Researcher: The target is UPF0102 protein Rsph17025_0472 from Cereibacter sphaeroides: MSGEVSHRAGFVAEEAVARIYERADRPVTARRWRGAAGEIDLIARDGAEVIFIEVKKSKSHAAAAARLSRRQMERIYGAASEFLAGEPLGQLTASRFDVALVDGMGRIEIIENAFAA

The starting nanobody, numbered sequentially along its chain, is: EVQLVESGGGLVQPGGSLTLSCAASGFTIRKSYFAWYRQAPGKKRELVAGISPDGTTKYADSVKGRFTISRDNAKNSVYLQMNSLRAEDTAVYYCAAKMSYSRPPLFQTYWGQGTLVTVSS

Computed backbone of the complex, before any changes:
């Protein structure tokens, strides 16, 4: 029962994040894309660049950021690689990884290139 | 620190040639994906040419037969030979890299600063 409520709350957060990308002329072309290694919450595009987006929701942005573990990141990387293999340019496709943090009030903070630093 | 530094841009007449260079530092290019992108005024950045670690190349249709991408692992550098240049090739050209090594950030594209190519009579 709690898993179903959590799933719905995650879906609402994901759609709110998707709207931010859409308004920035970065159309969201896939949602909850599932590969063998894992699932990617949102995939957007900015011209030739593919943006993989992980949405993390908690009571605060700090608490949401703390929920992204190294193991989860590795699964997301595997799924992203699987997605890119299906692109016309394969692994040559320009890409980046963003994290969208959603707090208890529904406020969204986007960290672009979340793993560059 | 990962850095990509482009050079070789400039002003050239239609039908002319240029060679762009991209010097990489902070990683070895042997196992990396490299691409040249370009951005003309008012347009989004687009792929020009790419080269995979195994040497496989891909080109945009608009540059096939005129441009050649190559790599020199010993010099840690990637090149774009541009021949038969046209006015529509005018753009800022960017070197881009994705490291294929097993450590994060595998999917992060690193971008150079860009080098301007102007094709004008």
């Amino acid at each position: 029962m709690s898993g179903e409520v959590s799933h719905r709350a995650g879906f609402v957060a994901e759609e709110a994040v998707a709207r931010i990308y859409e308004r920035a002329d970065r159309p969201v072309t896939a949602r909850r894309w599932r590969g063998a290694a894992g699932e990617i919450d949102l995939i957007a595009r900015d011209g030739a660049e593919v943006i993989f987006i992980e949405v993390k929701k908690s009571k605060s942005h700090a608490a949401a950021a703390a929920r992204l573990s190294r193991r989860q990141m590795e699964r997301i990387y595997g799924a992203a690689s699987e997605f890119l293999a299906g692109e016309p340019l394969g692994q040559l496709t320009a890409s980046r990884f963003d994290v969208a943090l959603v707090d208890g009030m529904g406020r969204i903070e986007i960290i672009e290139n979340a793993f560059a630093a | 620190e990962v850095q990509l530094v482009e050079s070789g841009g400039g002003l050239v007449q239609p039908g002319g040639s240029l060679t762009l260079s991209c010097a990489a530092s902070g990683f070895t290019i042997r196992k990396s994906y490299f691409a040249w992108y370009r951005q003309a005024p008012g347009k989004k950045r687009e792929l020009v040419a790419g080269i995979s670690p195994d040497g496989t190349t891909k080109y945009a249709d608009s540059v096939k037969g005129r441009f050649t991408i190559s790599r020199d692992n010993a010099k840690n550098s990637v090149y774009l030979q541009m021949n038969s240049l046209r006015a529509e090739d005018t753009a800022v050209y960017y070197c881009a890299a994705k490291m294929s090594y097993s450590r994060p950030p595998l999917f992060q594209t690193y971008w150079g600063q860009g080098t301007l190519v102007t094709v004008s009579s």

Modeller: All structures and outcomes here come from computation, not measurement.

Researcher: What do I51V and K58I do? Binder I51 grazes target L92, while K58 rests on target L89 and L92 and hydrogen-bonds to the P88 backbone.

Modeller: The modelled interaction gets weaker, so the starting design remains the incumbent. I58 still meets both leucines but cannot make lysine's hydrogen bond, a plausible cost. V51 stays marginal, and binder F107 loses target S81 and L84.

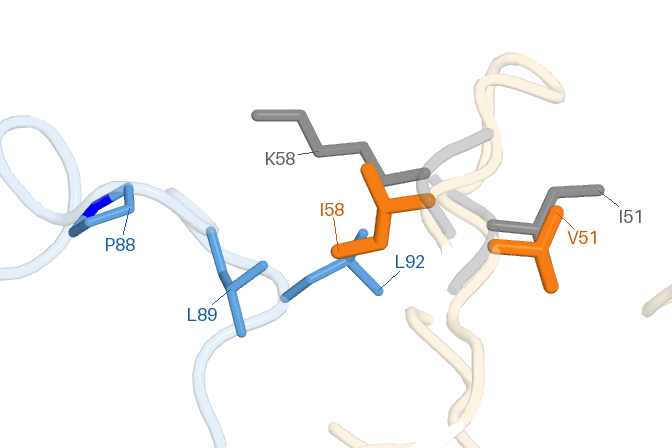
K58I and I51V near target P88, L89 and L92, with old side chains gray, new ones orange and target residues blue. Here and below, any dashes link polar atoms that lie close in one sampled model; the text counts only contacts that most of the models share.

Researcher: And F107M with T109Y, in CDR3? F107 lies against target Y77, A80, S81 and L84, and both binder residues hydrogen-bond to target S95.

Modeller: A predicted loss, with no reliable pose. Replacing a ring with flexible methionine, or crowding the strand with tyrosine, might be responsible.

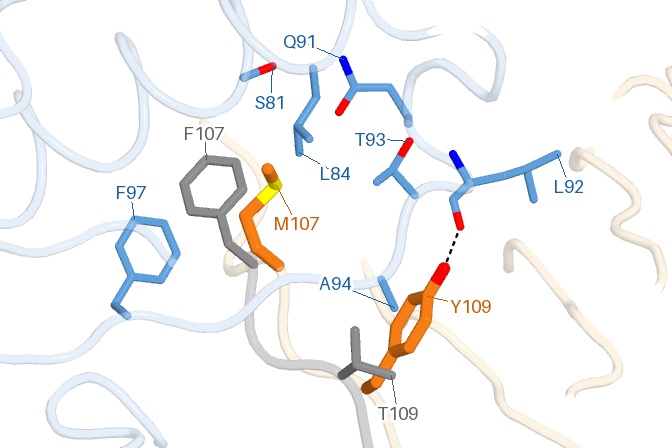
F107M and T109Y with target S81, L84, A94 and F97.

Researcher: What about F107E with K98N? Binder K98 hydrogen-bonds to target S95 and the backbones of Q91 and T93.

Modeller: The modelled interface deteriorates sharply, leaving the binder's placement uncertain. Asparagine may be too short for those bonds, and glutamate probably suits the largely nonpolar patch poorly.

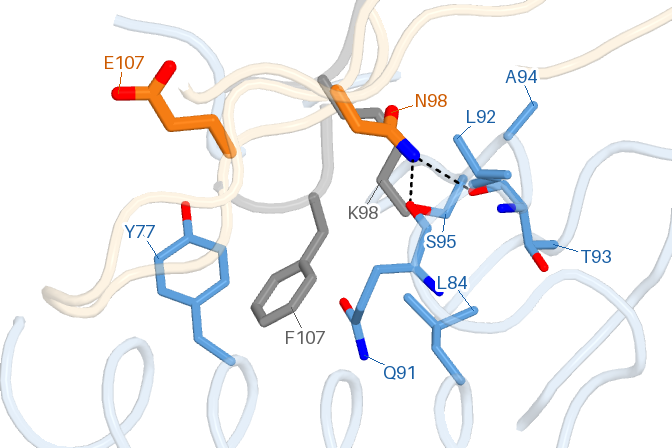
K98N and F107E with target Y77, L84, Q91, T93 and S95.

Researcher: Consider P104I, F107P and Q108I. P104 brushes target Y77, F107 covers that same helix, and Q108 contacts target A116 and hydrogen-bonds to N113.

Modeller: This is a predicted gain and becomes the incumbent. P107 keeps the backbone bond to target S95 and nestles against F52, Y77 and A80. I108 meets target Y77, F115 and A116, while I104 only skims S81. Better nonpolar packing is the likely reason, though no substitution is isolated.

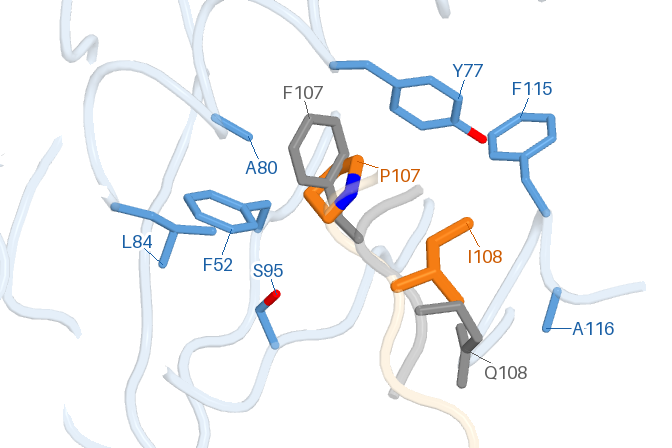
F107P and Q108I with target F52, Y77, A80, F115 and A116.

Researcher: How do K31T and P105I fare? K31 has no lasting target contact, and P105 now leans on target Q91.

Modeller: The prediction is essentially unchanged, and neither is kept. T31 makes no steady contact, I105 only grazes target Q91, and binder Y110 loses its bond to the target A117 backbone.

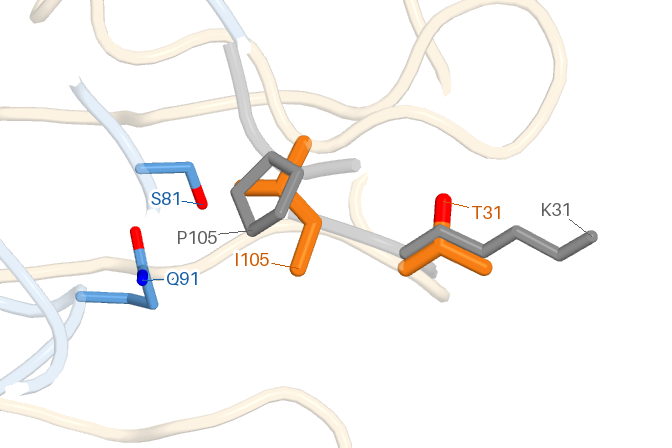
P105I and K31T, shown with target S81 and Q91.

Researcher: And I51F with T109S? I51 is still peripheral, whereas T109 touches target A94 and bonds to the S95 backbone.

Modeller: The pair is computed to be unfavorable. F51 remains peripheral. S109 keeps its hydrogen bonds but loses target A94, so threonine's methyl group may matter. Binder P107 also loses its bond to target S95, although binder W111 gains one to target E49.

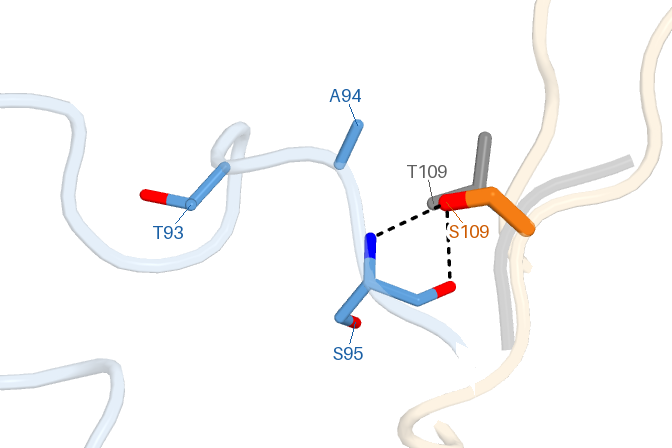
T109S beside target T93, A94 and S95.

Researcher: What of R30S, P53D and P105I? Only P105 has a steady partner, target Q91.

Modeller: The variant is about level by the score, so the incumbent stays. S30 and D53 find no steady partners, and I105 skims target S81 and Q91. Packing changes elsewhere may cancel out.

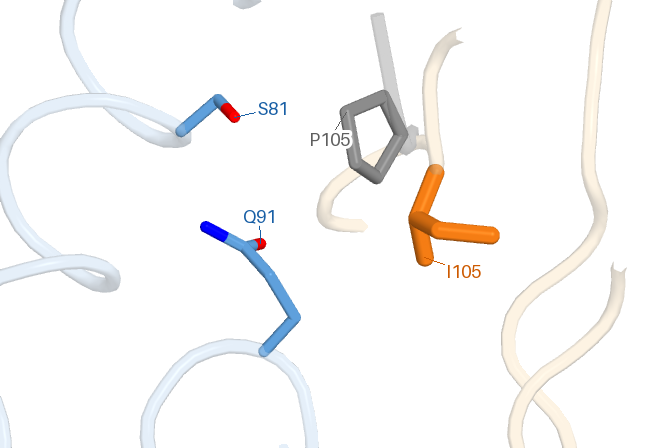
P105I near target S81 and Q91.

Researcher: Take G50L with K98Y. G50 scarcely reaches target L92, and K98 bonds to target Q91, T93 and S95.

Modeller: That variant is inferior by the score. Y98 lies on target L92 and bonds to its backbone instead, while L50 stays marginal. The binder shifts, gaining some contacts but losing the bond from its Y37 to target A94. Tyrosine probably cannot replace an amine that serves several acceptors at once.

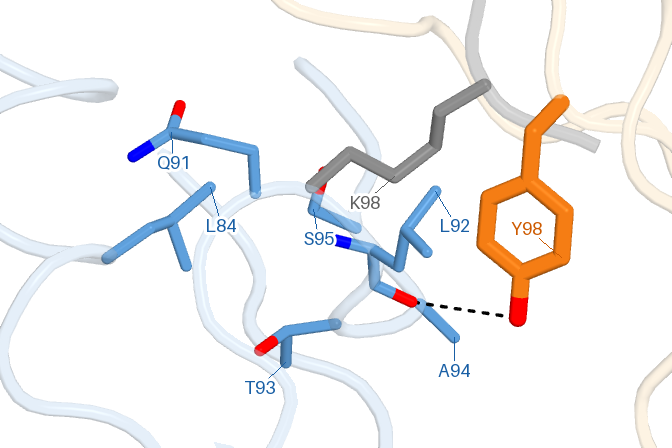
K98Y with target Q91, L92, T93 and S95.

Researcher: What happens with R103G and L106S? R103 has no stable contact, and L106 rests on target Y77.

Modeller: The modelled interface improves, and both carry forward. S106 still meets target Y77, binder Y101 gains target E74, and binder I108 trades target F115 for F97. Smaller residues may let the loop settle more comfortably.

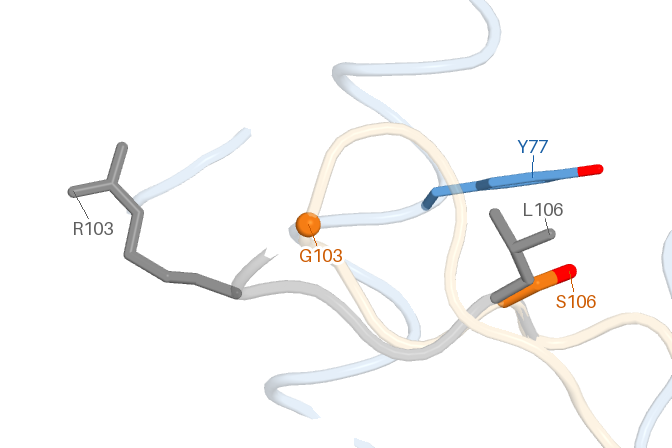
L106S and R103G with target Y77.

Researcher: And K98P with P107D? K98 holds its usual bonds, while P107 contacts target F52, Y77 and A80 and bonds through its backbone to S95 and R96.

Modeller: A large predicted loss, without a dependable pose. Proline lacks lysine's donor group, and burying aspartate among nonpolar residues is probably costly.

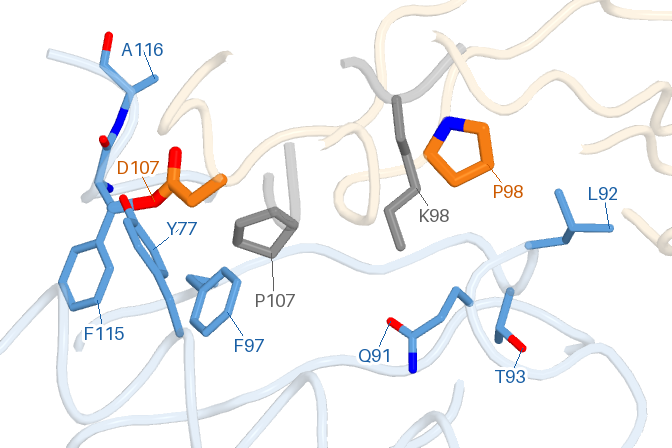
P107D and K98P near target Y77, Q91, T93 and F97, with the old binder laid onto the new pose.

Researcher: How about F34M with P105I? F34 brushes target L92, and P105 sits on target Q91.

Modeller: There is no appreciable predicted change, so neither is adopted. M34 and I105 make only glancing contacts, and binder I104 reaches target G78 without evident benefit.

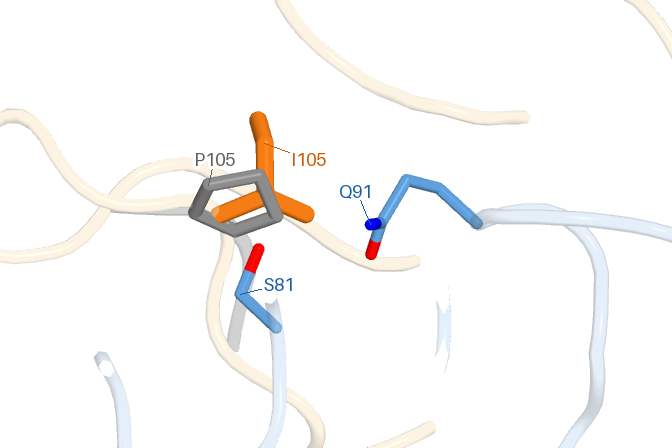
P105I alongside target S81 and Q91.

Researcher: What do I51M and S102H give? I51 grazes target L92, and S102 hydrogen-bonds to target E74.

Modeller: The modelled interaction gets stronger, making this the incumbent. H102 bonds to target R70 and lies against it, while M51 stays marginal. A ring offering both packing and a hydrogen bond is the likelier explanation, but the substitutions are not separated.

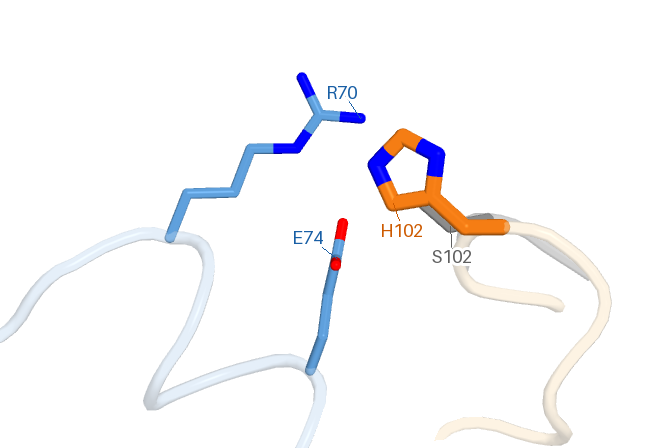
S102H with target R70 and E74.

Researcher: Consider G50F, K98N and H102Y. G50 skims target L92, K98 bonds to target Q91, T93 and S95, and H102 engages target R70.

Modeller: Together they are computed to be strongly unfavorable. No trustworthy pose emerges, so contacts cannot explain it, though losing the lysine is again a suspect.

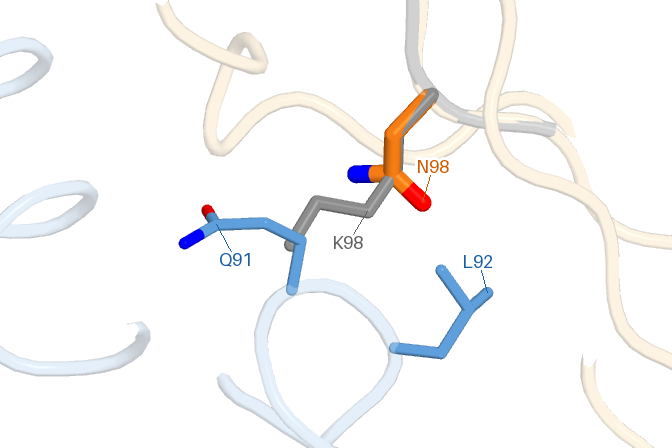
K98N near target Q91 and L92, with the old binder laid onto the new pose.

Researcher: And I104T, P107Q and I108M? All three old residues touch target Y77. P107 also meets target F52, A80 and F97, and I108 meets target F97, F115 and A116.

Modeller: The modelled interface deteriorates greatly. All three positions lose target Y77, M108 retains only target A116, and binder K98 loses its bond to target S95. Q107 adds hydrogen bonds to target S81 and Q91, but these apparently cannot repay the lost packing against aromatic rings.

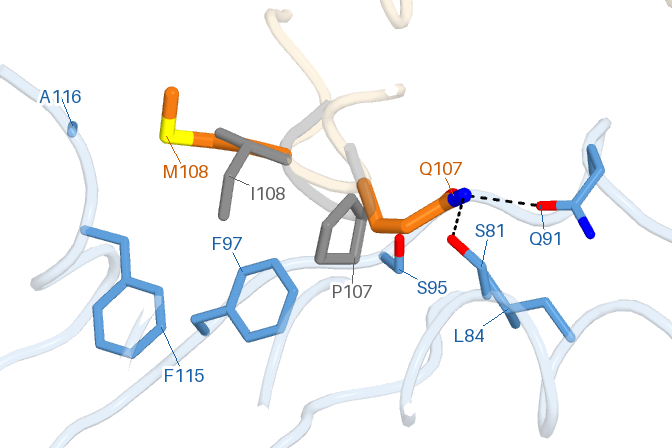
P107Q and I108M with target S81, Q91, F97, F115 and A116.

Researcher: Which design is best overall?

Modeller: The one carrying I51M, S102H, R103G, P104I, L106S, F107P and Q108I. It is far superior to the start by the score, with a moderately confident predicted interface: EVQLVESGGGLVQPGGSLTLSCAASGFTIRKSYFAWYRQAPGKKRELVAGMSPDGTTKYADSVKGRFTISRDNAKNSVYLQMNSLRAEDTAVYYCAAKMSYHGIPSPITYWGQGTLVTVSS

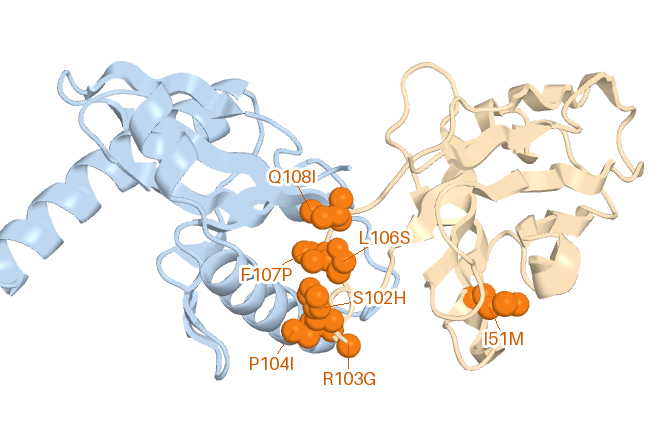
The final complex, with the target pale blue, the binder pale orange and side chains that differ from the start as orange spheres.

Researcher: What does this target want from a binder?

Modeller: The predictions favor hydrogen bonds along the target's exposed backbone from P88 to S95, supplied by binder Y37, K58, K98 and T109. They also favor compact nonpolar side chains, binder P107 and I108, against target F52, Y77, F97 and F115. Histidine at binder position 102, facing target R70, and small residues at 103 and 106 accompany predicted gains, while binder positions 30, 31, 34, 53 and 105 appear tolerant.

They disfavor replacing binder K98, putting acidic or polar side chains at 107, or disturbing K58 and T109. Since every variant combines substitutions, these individual preferences remain inferences.